The antibody Fv in this study covered a patch of strands and adjoining loops on a bacterial DUF1488 domain-containing protein, a surface where aromatic and aliphatic side chains lay among charged and polar ones.

Target sequence: MNQAIIFTDREEWDPIRHGVVCMAQVNGFQIYCCVAAQTLSDRYGSAAEPEQYIALFRQHRWDLEDELEQAILDEAFEDDGWVVI

Starting Fv: VH: QITLKESGPTLVKPTQTLTLTCTFSGFSLEDKFTAVSWIRQPPGKALEWLASIDYFFIGDNNPSLKSRLTVTKDTSKNQVVLTMTNMDPVDTATYYCARANGGLFRGNALDIWGQGTLVTVSS VL: DIQMTQSPSSLSTSVGDRVTITCRASQDISRVLAWYQQKPGKAPKLLIYAADNLESGVASRFSGSGSGTDFTFTISSLQPEDVATYFCQQSYGDTLTFGQGTKLEIK

In silico complex, binder last:
Amino acid sequence: MNQAIIFTDREEWDPIRHGVVCMAQVNGFQIYCCVAAQTLSDRYGSAAEPEQYIALFRQHRWDLEDELEQAILDEAFEDDGWVVI
Amino acid sequence: QITLKESGPTLVKPTQTLTLTCTFSGFSLEDKFTAVSWIRQPPGKALEWLASIDYFFIGDNNPSLKSRLTVTKDTSKNQVVLTMTNMDPVDTATYYCARANGGLFRGNALDIWGQGTLVTVSS
Amino acid sequence: DIQMTQSPSSLSTSVGDRVTITCRASQDISRVLAWYQQKPGKAPKLLIYAADNLESGVASRFSGSGSGTDFTFTISSLQPEDVATYFCQQSYGDTLTFGQGTKLEIK
């Protein structure tokens, strides 16, 4: 019924997905999440380097995690089980 | 076809450092969000988790052994390396590496295991 | 630290019998529990993941159930090749712990 969704405080840049990766635990099951660099740029301003995208993620973490949580609750999983915004 | 194989010394003296390498094929830490875990089993006893590592996050370690363990990876070689310091006879065990499947709601269950390598710690 | 307690420690029964093994977690682990079979001299083999999901290629006589703290592993009709030690394992959160194992033998 209720899902306990807890985000870890770790994030990493993924050059392959071109985005910031973090992890949620959903009732103890680990779910990988990605916030695309394009999403960060469109919302919060231009960035070009991984460190800049990480900084935007950290600065807006609460809002981004709320969106990722909503995507999890909406069951918006990619084919490989990732949640991407 | 997915395989993992443990390699390293089979005999270690007390106080020495153990270094074990897990070489795997048929998957990459990059392909799917899989982890490699190290598990040991003393003769006739229960399995004990040591550490895990995946592509993005440097691995979790068993808290009771954390000061003795280091896990590193070489993704280009499909290798994960376990280093365990200050070995003692009680650390005699079969050491396994195994793939944790990070697929949706699989709970990182260890779906493929290496054959294991017995490491004896003796004078 | 999440402790897993299996019962019984050993079990001897006949071919065709129903086998039940239980595993209790020291705290709520949702359904994040797996069951493994280990034959002498071999690595463990995954049978059940997420409490009740049969791993691909595993015989349908194996099943699991439970959530929270109490979990059950069942072999509906014991076969000679099922002689092994069985382990539960939790992976809730950041740690993995195994039960102490149940050695299954045929009378």
């Amino acid at each position: 019924m209720n899902q306990a969704i807890i985000f870890t405080d770790r994030e990493e840049w993924d050059p392959i997905r071109h985005g910031v990766v973090c992890m949620a635990q959903v009732n103890g099951f680990q779910i990988y999440c990605c916030v695309a660099a394009q999403t960060l740029s469109d919302r919060y301003g231009s960035a070009a380097e991984p460190e800049q995208y990480i900084a935007l993620f950290r600065q807006h973490r609460w809002d981004l995690e709320d969106e990722l949580e909503q995507a999890i609750l909406d069951e918006a999983f990619e084919d490989d089980g990732w949640v991407v915004i | 076809q997915i395989t993992l194989k443990e390699s390293g010394p089979t005999l270690v003296k007390p106080t020495q450092t153990l270094t074990l390498t897990c070489t795997f094929s048929g998957f990459s830490l990059e392909d799917k969000f899989t982890a490699v875990s190290w598990i040991r089993q003393p003769p006739g006893k229960a399995l004990e988790w040591l550490a895990s590592i995946d592509y993005f996050f440097i691995g979790d370690n068993n808290p009771s052994l954390k000061s003795r363990l280091t896990v590193t990876k070489d993704t280009s070689k499909n290798q994960v390396v376990l280093t365990m310091t200050n070995m003692d006879p009680v650390d005699t065990a079969t050491y396994y590496c195994a793939r944790a499947n990070g697929g949706l709601f699989r709970g990182n269950a260890l779906d493929i295991w290496g054959q294991g390598t017995l490491v004896t710690v003796s004078s | 630290d999440i402790q897993m307690t299996q019962s019984p420690s050993s079990l001897s029964t006949s071919v065709g019998d129903r086998v039940t093994i239980t595993c209790r977690a020291s705290q709520d682990i949702s359904r994040v529990l797996a069951w493994y079979q280990q034959k002498p001299g071999k690595a463990p083999k995954l049978l059940i993941y997420a409490a009740d999901n049969l791993e691909s290629g595993v015989a349908s006589r194996f099943s699991g159930s439970g959530s929270g703290t109490d979990f059950t592993f069942t072999i509906s009709s014991l076969q000679p090749e099922d002689v092994a030690t069985y382990f539960c394992q939790q992976s809730y959160g950041d740690t993995l712990t195994f039960g102490q194992g149940t050695k299954l033998e045929i009378k």

Every structure and every effect on binding described here came from computation, and none was measured. Residues are numbered sequentially along each chain, without an antibody scheme. Those marked heavy or light belong to the binder.

At the start, heavy F56 and F57 in CDR-H2 lay over the strands around target V21, while heavy L104 and F105 in CDR-H3 met target F77. The light chain gathered around the target segment N27 to F29. Each design was made from, and compared with, the best one so far, called the template.

## Design 1: light A50G

With light A50G, the Fv was predicted to bind far worse. The alanine, in CDR-L2, had rested against target F29, whereas the variant could not be placed reliably on the target. Glycine lacks the methyl group and loosens the backbone, either of which may have undermined support for the ring.

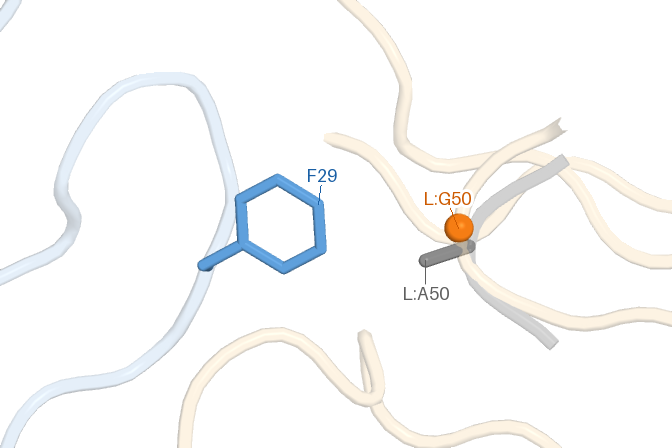
Light A50G is shown beside target F29, with the old side chain in gray, the new one in orange and target residues in blue. These views use one predicted model apiece and draw its polar contacts as dashes; only those that persist from model to model count as bonds in the text.

## Design 2: light R31N

Light R31N ranked far worse than the template. This CDR-L1 arginine had only grazed target F29, and the variant's position was uncertain, so the contacts did not explain the size of the loss. The arginine's length or positive charge may have mattered.

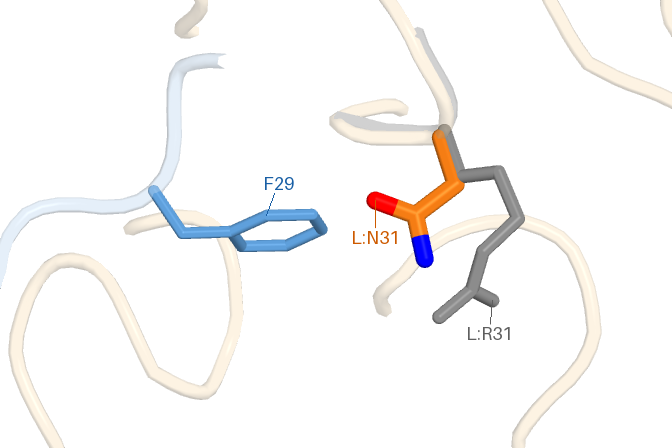
Light R31N is laid onto the template's pose near target F29.

## Design 3: light V32K

Predicted affinity was much lower with light V32K. The valine, also in CDR-L1, had fitted against target G28 and F29, and no dependable binding mode emerged with lysine. A long, charged side chain was probably a poor substitute in that close, nonpolar contact.

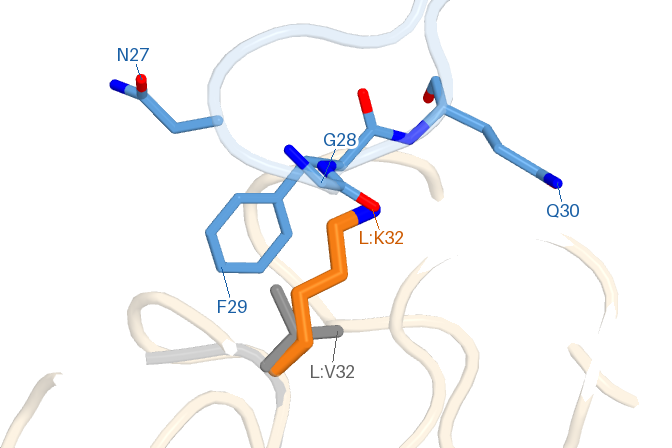
Light V32K is superimposed on the template's pose beside target N27, G28, F29 and Q30.

## Design 4: light V32A

The modelled interface deteriorated sharply with light V32A. This variant also lacked a well-defined pose, and alanine may have been too short to cover target G28 and F29. Together, the two substitutions suggested a need for a nonpolar group of about valine's size.

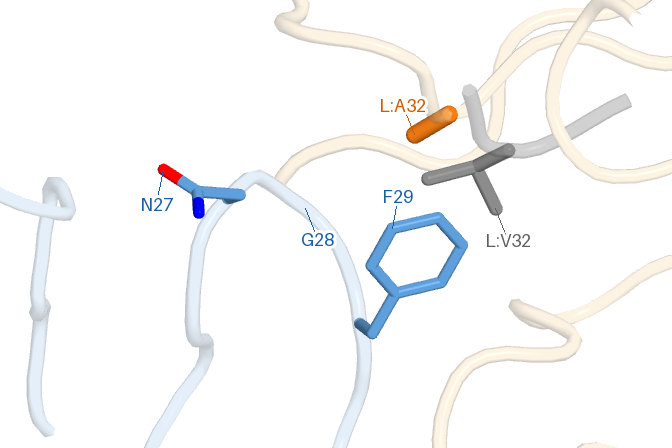
Light V32A is shown with target N27, G28 and F29.

## Design 5: heavy F56Q

Heavy F56Q was predicted to bind worse. The CDR-H2 phenylalanine had lain against target D14, V21 and W82, but the glutamine's contacts could not be trusted. A flexible, polar amide would be expected to cover the valine and the indole less well than a flat hydrophobic ring.

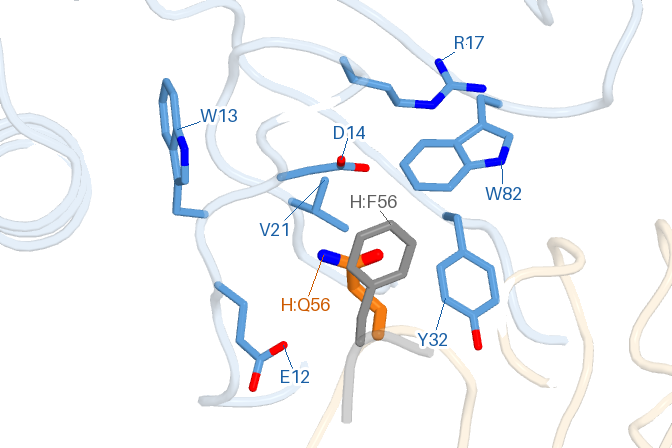
Heavy F56Q appears among target residues including D14, V21, Y32 and W82.

## Design 6: light Y92N and D94N

The CDR-L3 pair, light Y92N and D94N, ranked worse. Light Y92 had covered target N27 and G28, while light D94 had no steady partner. The variant gave no reliable pose. Loss of the ring was a plausible cause, although the two effects could not be separated.

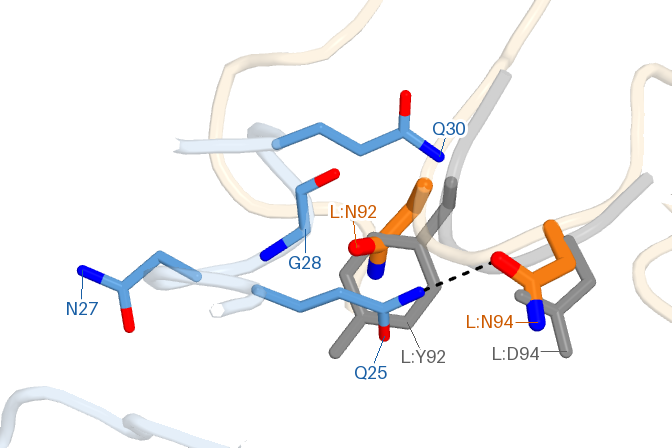
Light Y92N and D94N are shown with target Q25, N27, G28 and Q30.

## Design 7: heavy N108W

Heavy N108W left predicted affinity about the same. The CDR-H3 asparagine had formed a hydrogen bond to target Q30. Tryptophan also bonded to that glutamine and added packing against target Q30 and Y32, without evident benefit. The hydrogen bond may have been what counted here. The starting Fv remained the template.

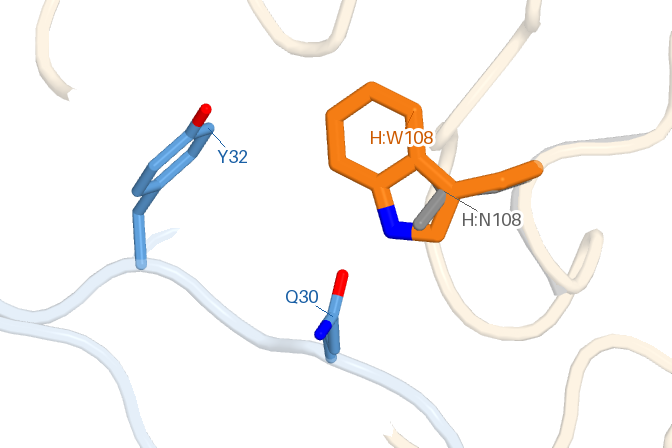
Heavy N108W is shown beside target Q30 and Y32.

## Design 8: heavy E30Y

The modelled interface improved with heavy E30Y, and this design became the template. The CDR-H1 glutamate had made no lasting contact, whereas tyrosine formed a hydrogen bond to target D14 and lay against both D14 and I16. A hydroxyl donor on a neutral ring probably suited these acidic and aliphatic neighbours better than a carboxylate did.

Elsewhere, heavy D60 gained a salt bridge with target R10, heavy F33 reached target G81, and the backbones of light G93 and target G28 became hydrogen bonded. Light S30 lost its bond to the backbone of target N27. The benefit may therefore have been partly indirect.

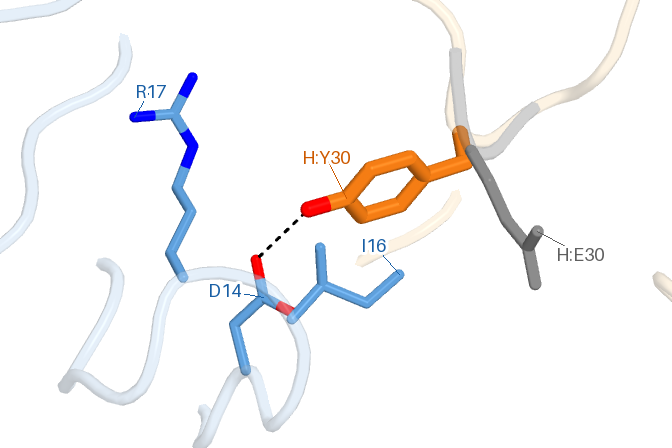
Heavy E30Y is shown with target D14, I16 and R17.

## Design 9: heavy G107V

Heavy G107V was predicted to bind far worse. The CDR-H3 glycine had only brushed target F29, and the valine variant could not be positioned with confidence. A branched side chain may have crowded the site or disfavored a loop shape open to glycine.

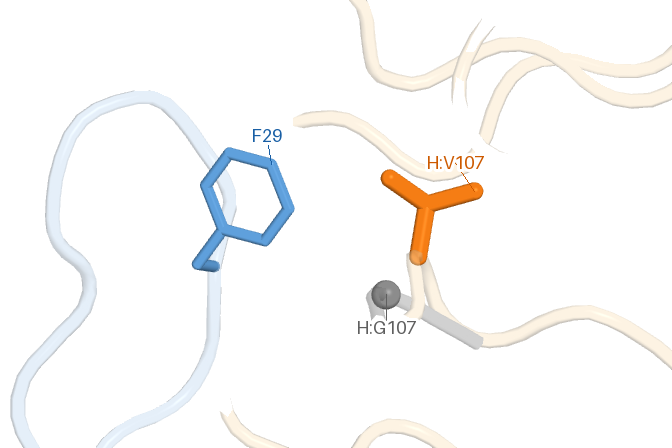
Heavy G107V appears next to target F29.

## Design 10: light D94G

Predicted affinity was higher with light D94G, which was carried forward. In the current template, this CDR-L3 aspartate had made marginal contact with target Q25 and Q30. Glycine merely skimmed target Q30, and light G93 lost a backbone hydrogen bond to that residue. These contacts did not account for the gain, which may have come from removing an unpaired charge or relaxing the loop.

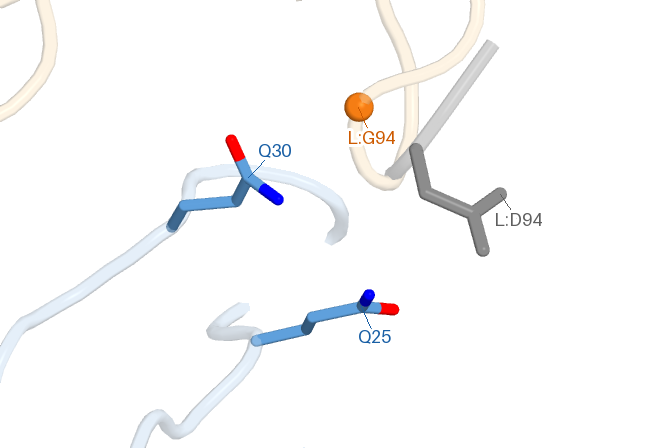
Light D94G is shown with target Q25 and Q30.

## Design 11: light R31D

With light R31D, the modelled interface deteriorated severely. The arginine's contact with target F29 had again been slight, and the variant had no trustworthy pose. Like asparagine, aspartate shortened the side chain and removed its positive charge. Its negative charge may also have been unwelcome near a target that is acidic overall.

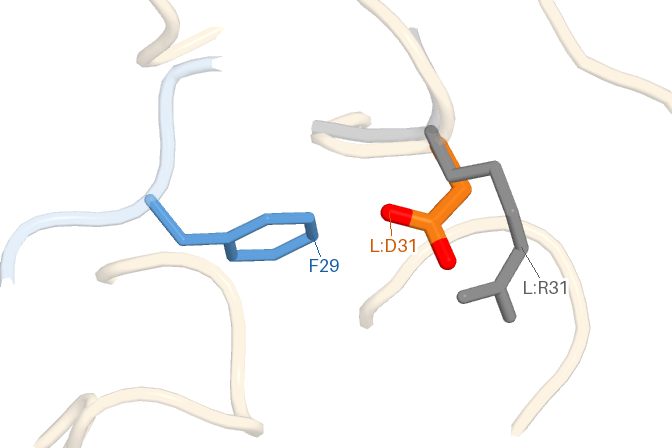
Light R31D is laid onto the template's pose beside target F29.

## Design 12: heavy F33P and light R31K

Together, heavy F33P and light R31K ranked better, and both entered the template. In CDR-H1, the phenylalanine had contacted target I31, Y32 and G81, of which proline retained only Y32. The lysine, like the arginine before it, lay at the fringe of target F29.

The smaller footprint offered no explanation, and neither mutation could be credited alone. Proline may have steadied its loop, while lysine preserved the long, basic character that asparagine and aspartate had lacked.

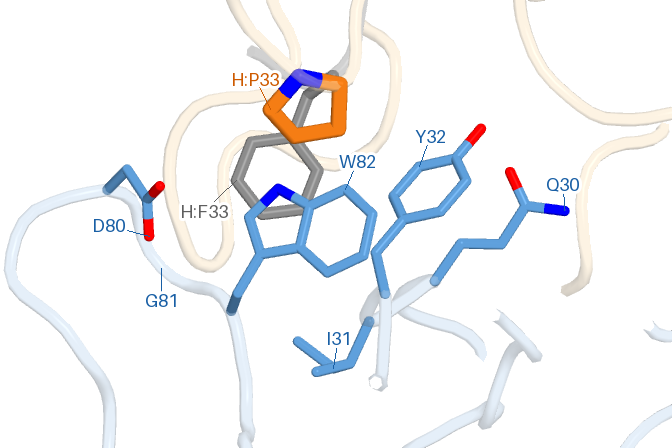
Heavy F33P appears among target residues including I31, Y32, G81 and W82.

## Design 13: heavy Y30A and P33N

Predicted affinity was lower with heavy Y30A and P33N. Alanine gave up the tyrosine's hydrogen bond to target D14 and its packing on D14 and I16. Asparagine stayed against target Y32 and added a hydrogen bond to target W82. That bond apparently did not offset the loss of the tyrosine, the proline's rigidity, or both.

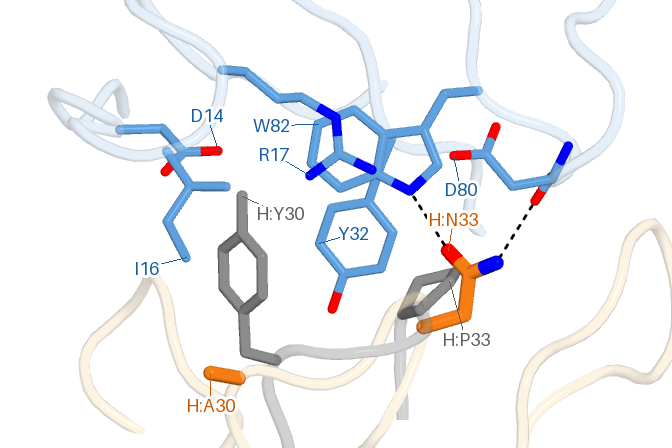
Heavy Y30A and P33N are shown with target residues including D14, I16, Y32 and W82.

## Design 14: light Y92F

Light Y92F ranked about level with the template and was not kept. Phenylalanine covered target N27 and G28 as tyrosine had, so the hydroxyl seemed dispensable. This fitted the idea that the ring mattered in Design 6, since a flat ring can lie closely over the exposed backbone of a glycine.

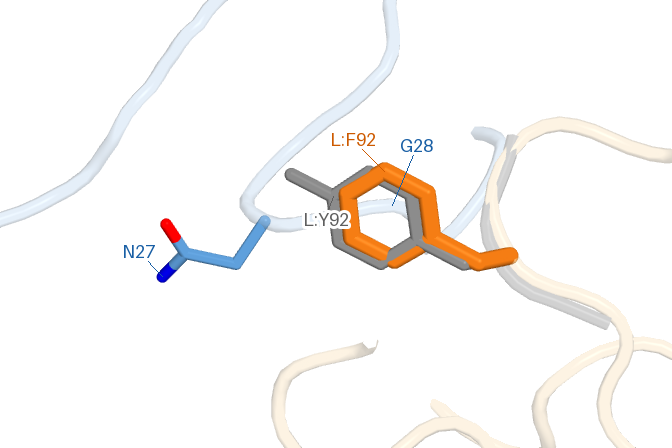
Light Y92F is shown beside target N27 and G28.

## Design 15: heavy I58P

Heavy I58P was predicted to bind better and was retained. Both residues at this CDR-H2 position made a backbone hydrogen bond to target R10, so no new contact explained the gain. Proline has no amide hydrogen but can still accept a bond through its carbonyl, and its ring may have held the loop in a suitable shape.

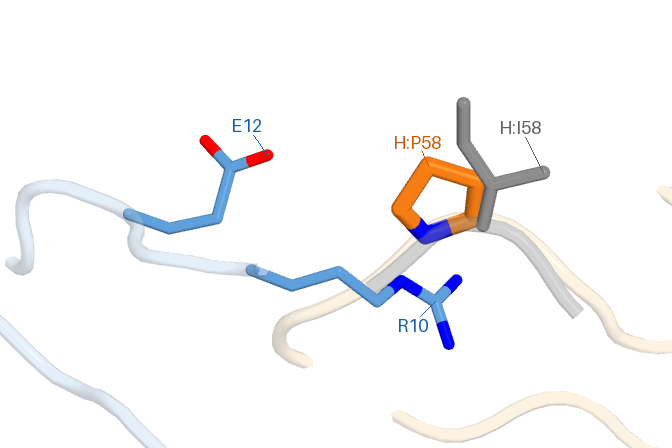
Heavy I58P is shown with target R10 and E12.

## The final design and the target's preferences

Design 15 was the best overall and ranked far better than the start, with a confidently predicted interface. It carried heavy E30Y, F33P and I58P together with light R31K and D94G.

Final Fv: VH: QITLKESGPTLVKPTQTLTLTCTFSGFSLYDKPTAVSWIRQPPGKALEWLASIDYFFPGDNNPSLKSRLTVTKDTSKNQVVLTMTNMDPVDTATYYCARANGGLFRGNALDIWGQGTLVTVSS VL: DIQMTQSPSSLSTSVGDRVTITCRASQDISKVLAWYQQKPGKAPKLLIYAADNLESGVASRFSGSGSGTDFTFTISSLQPEDVATYFCQQSYGGTLTFGQGTKLEIK

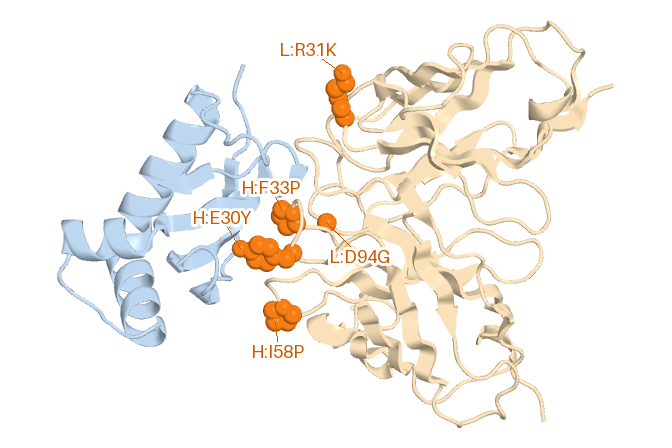
The whole final complex is shown with the target in pale blue, the binder in pale orange and the side chains that differ from the start as orange spheres.

On the target's strands, the predictions favored aromatic cover, supplied by heavy F56 and F57 around target V21 and Y32. Beside it, they favored a ring bearing a donor, heavy Y30, against target D14 and I16. Heavy D54, D60 and N108 provided polar partners for target Y32, R10 and Q30, respectively, and heavy L104 and F105 gave hydrophobic cover to target F77. Of these, heavy D54, F57, D60, L104 and F105 were never varied, so their roles rested on modelled contacts alone.

Around target N27 to F29, the predictions favored a close fit, with compact nonpolar side chains at light 32 and 50, an aromatic ring at light 92 and a long, basic residue at light 31. Positions with little side-chain contact also counted: glycine was preferred at heavy 107 and light 94, and proline at heavy 58 and possibly heavy 33.

The changes predicted to be worth avoiding were trimming light V32 or A50, putting lysine at light 32, adding bulk at heavy 107, placing a short polar or acidic residue at light 31, and exchanging the ring of heavy F56 for an amide. Added contact alone did not ensure higher predicted affinity.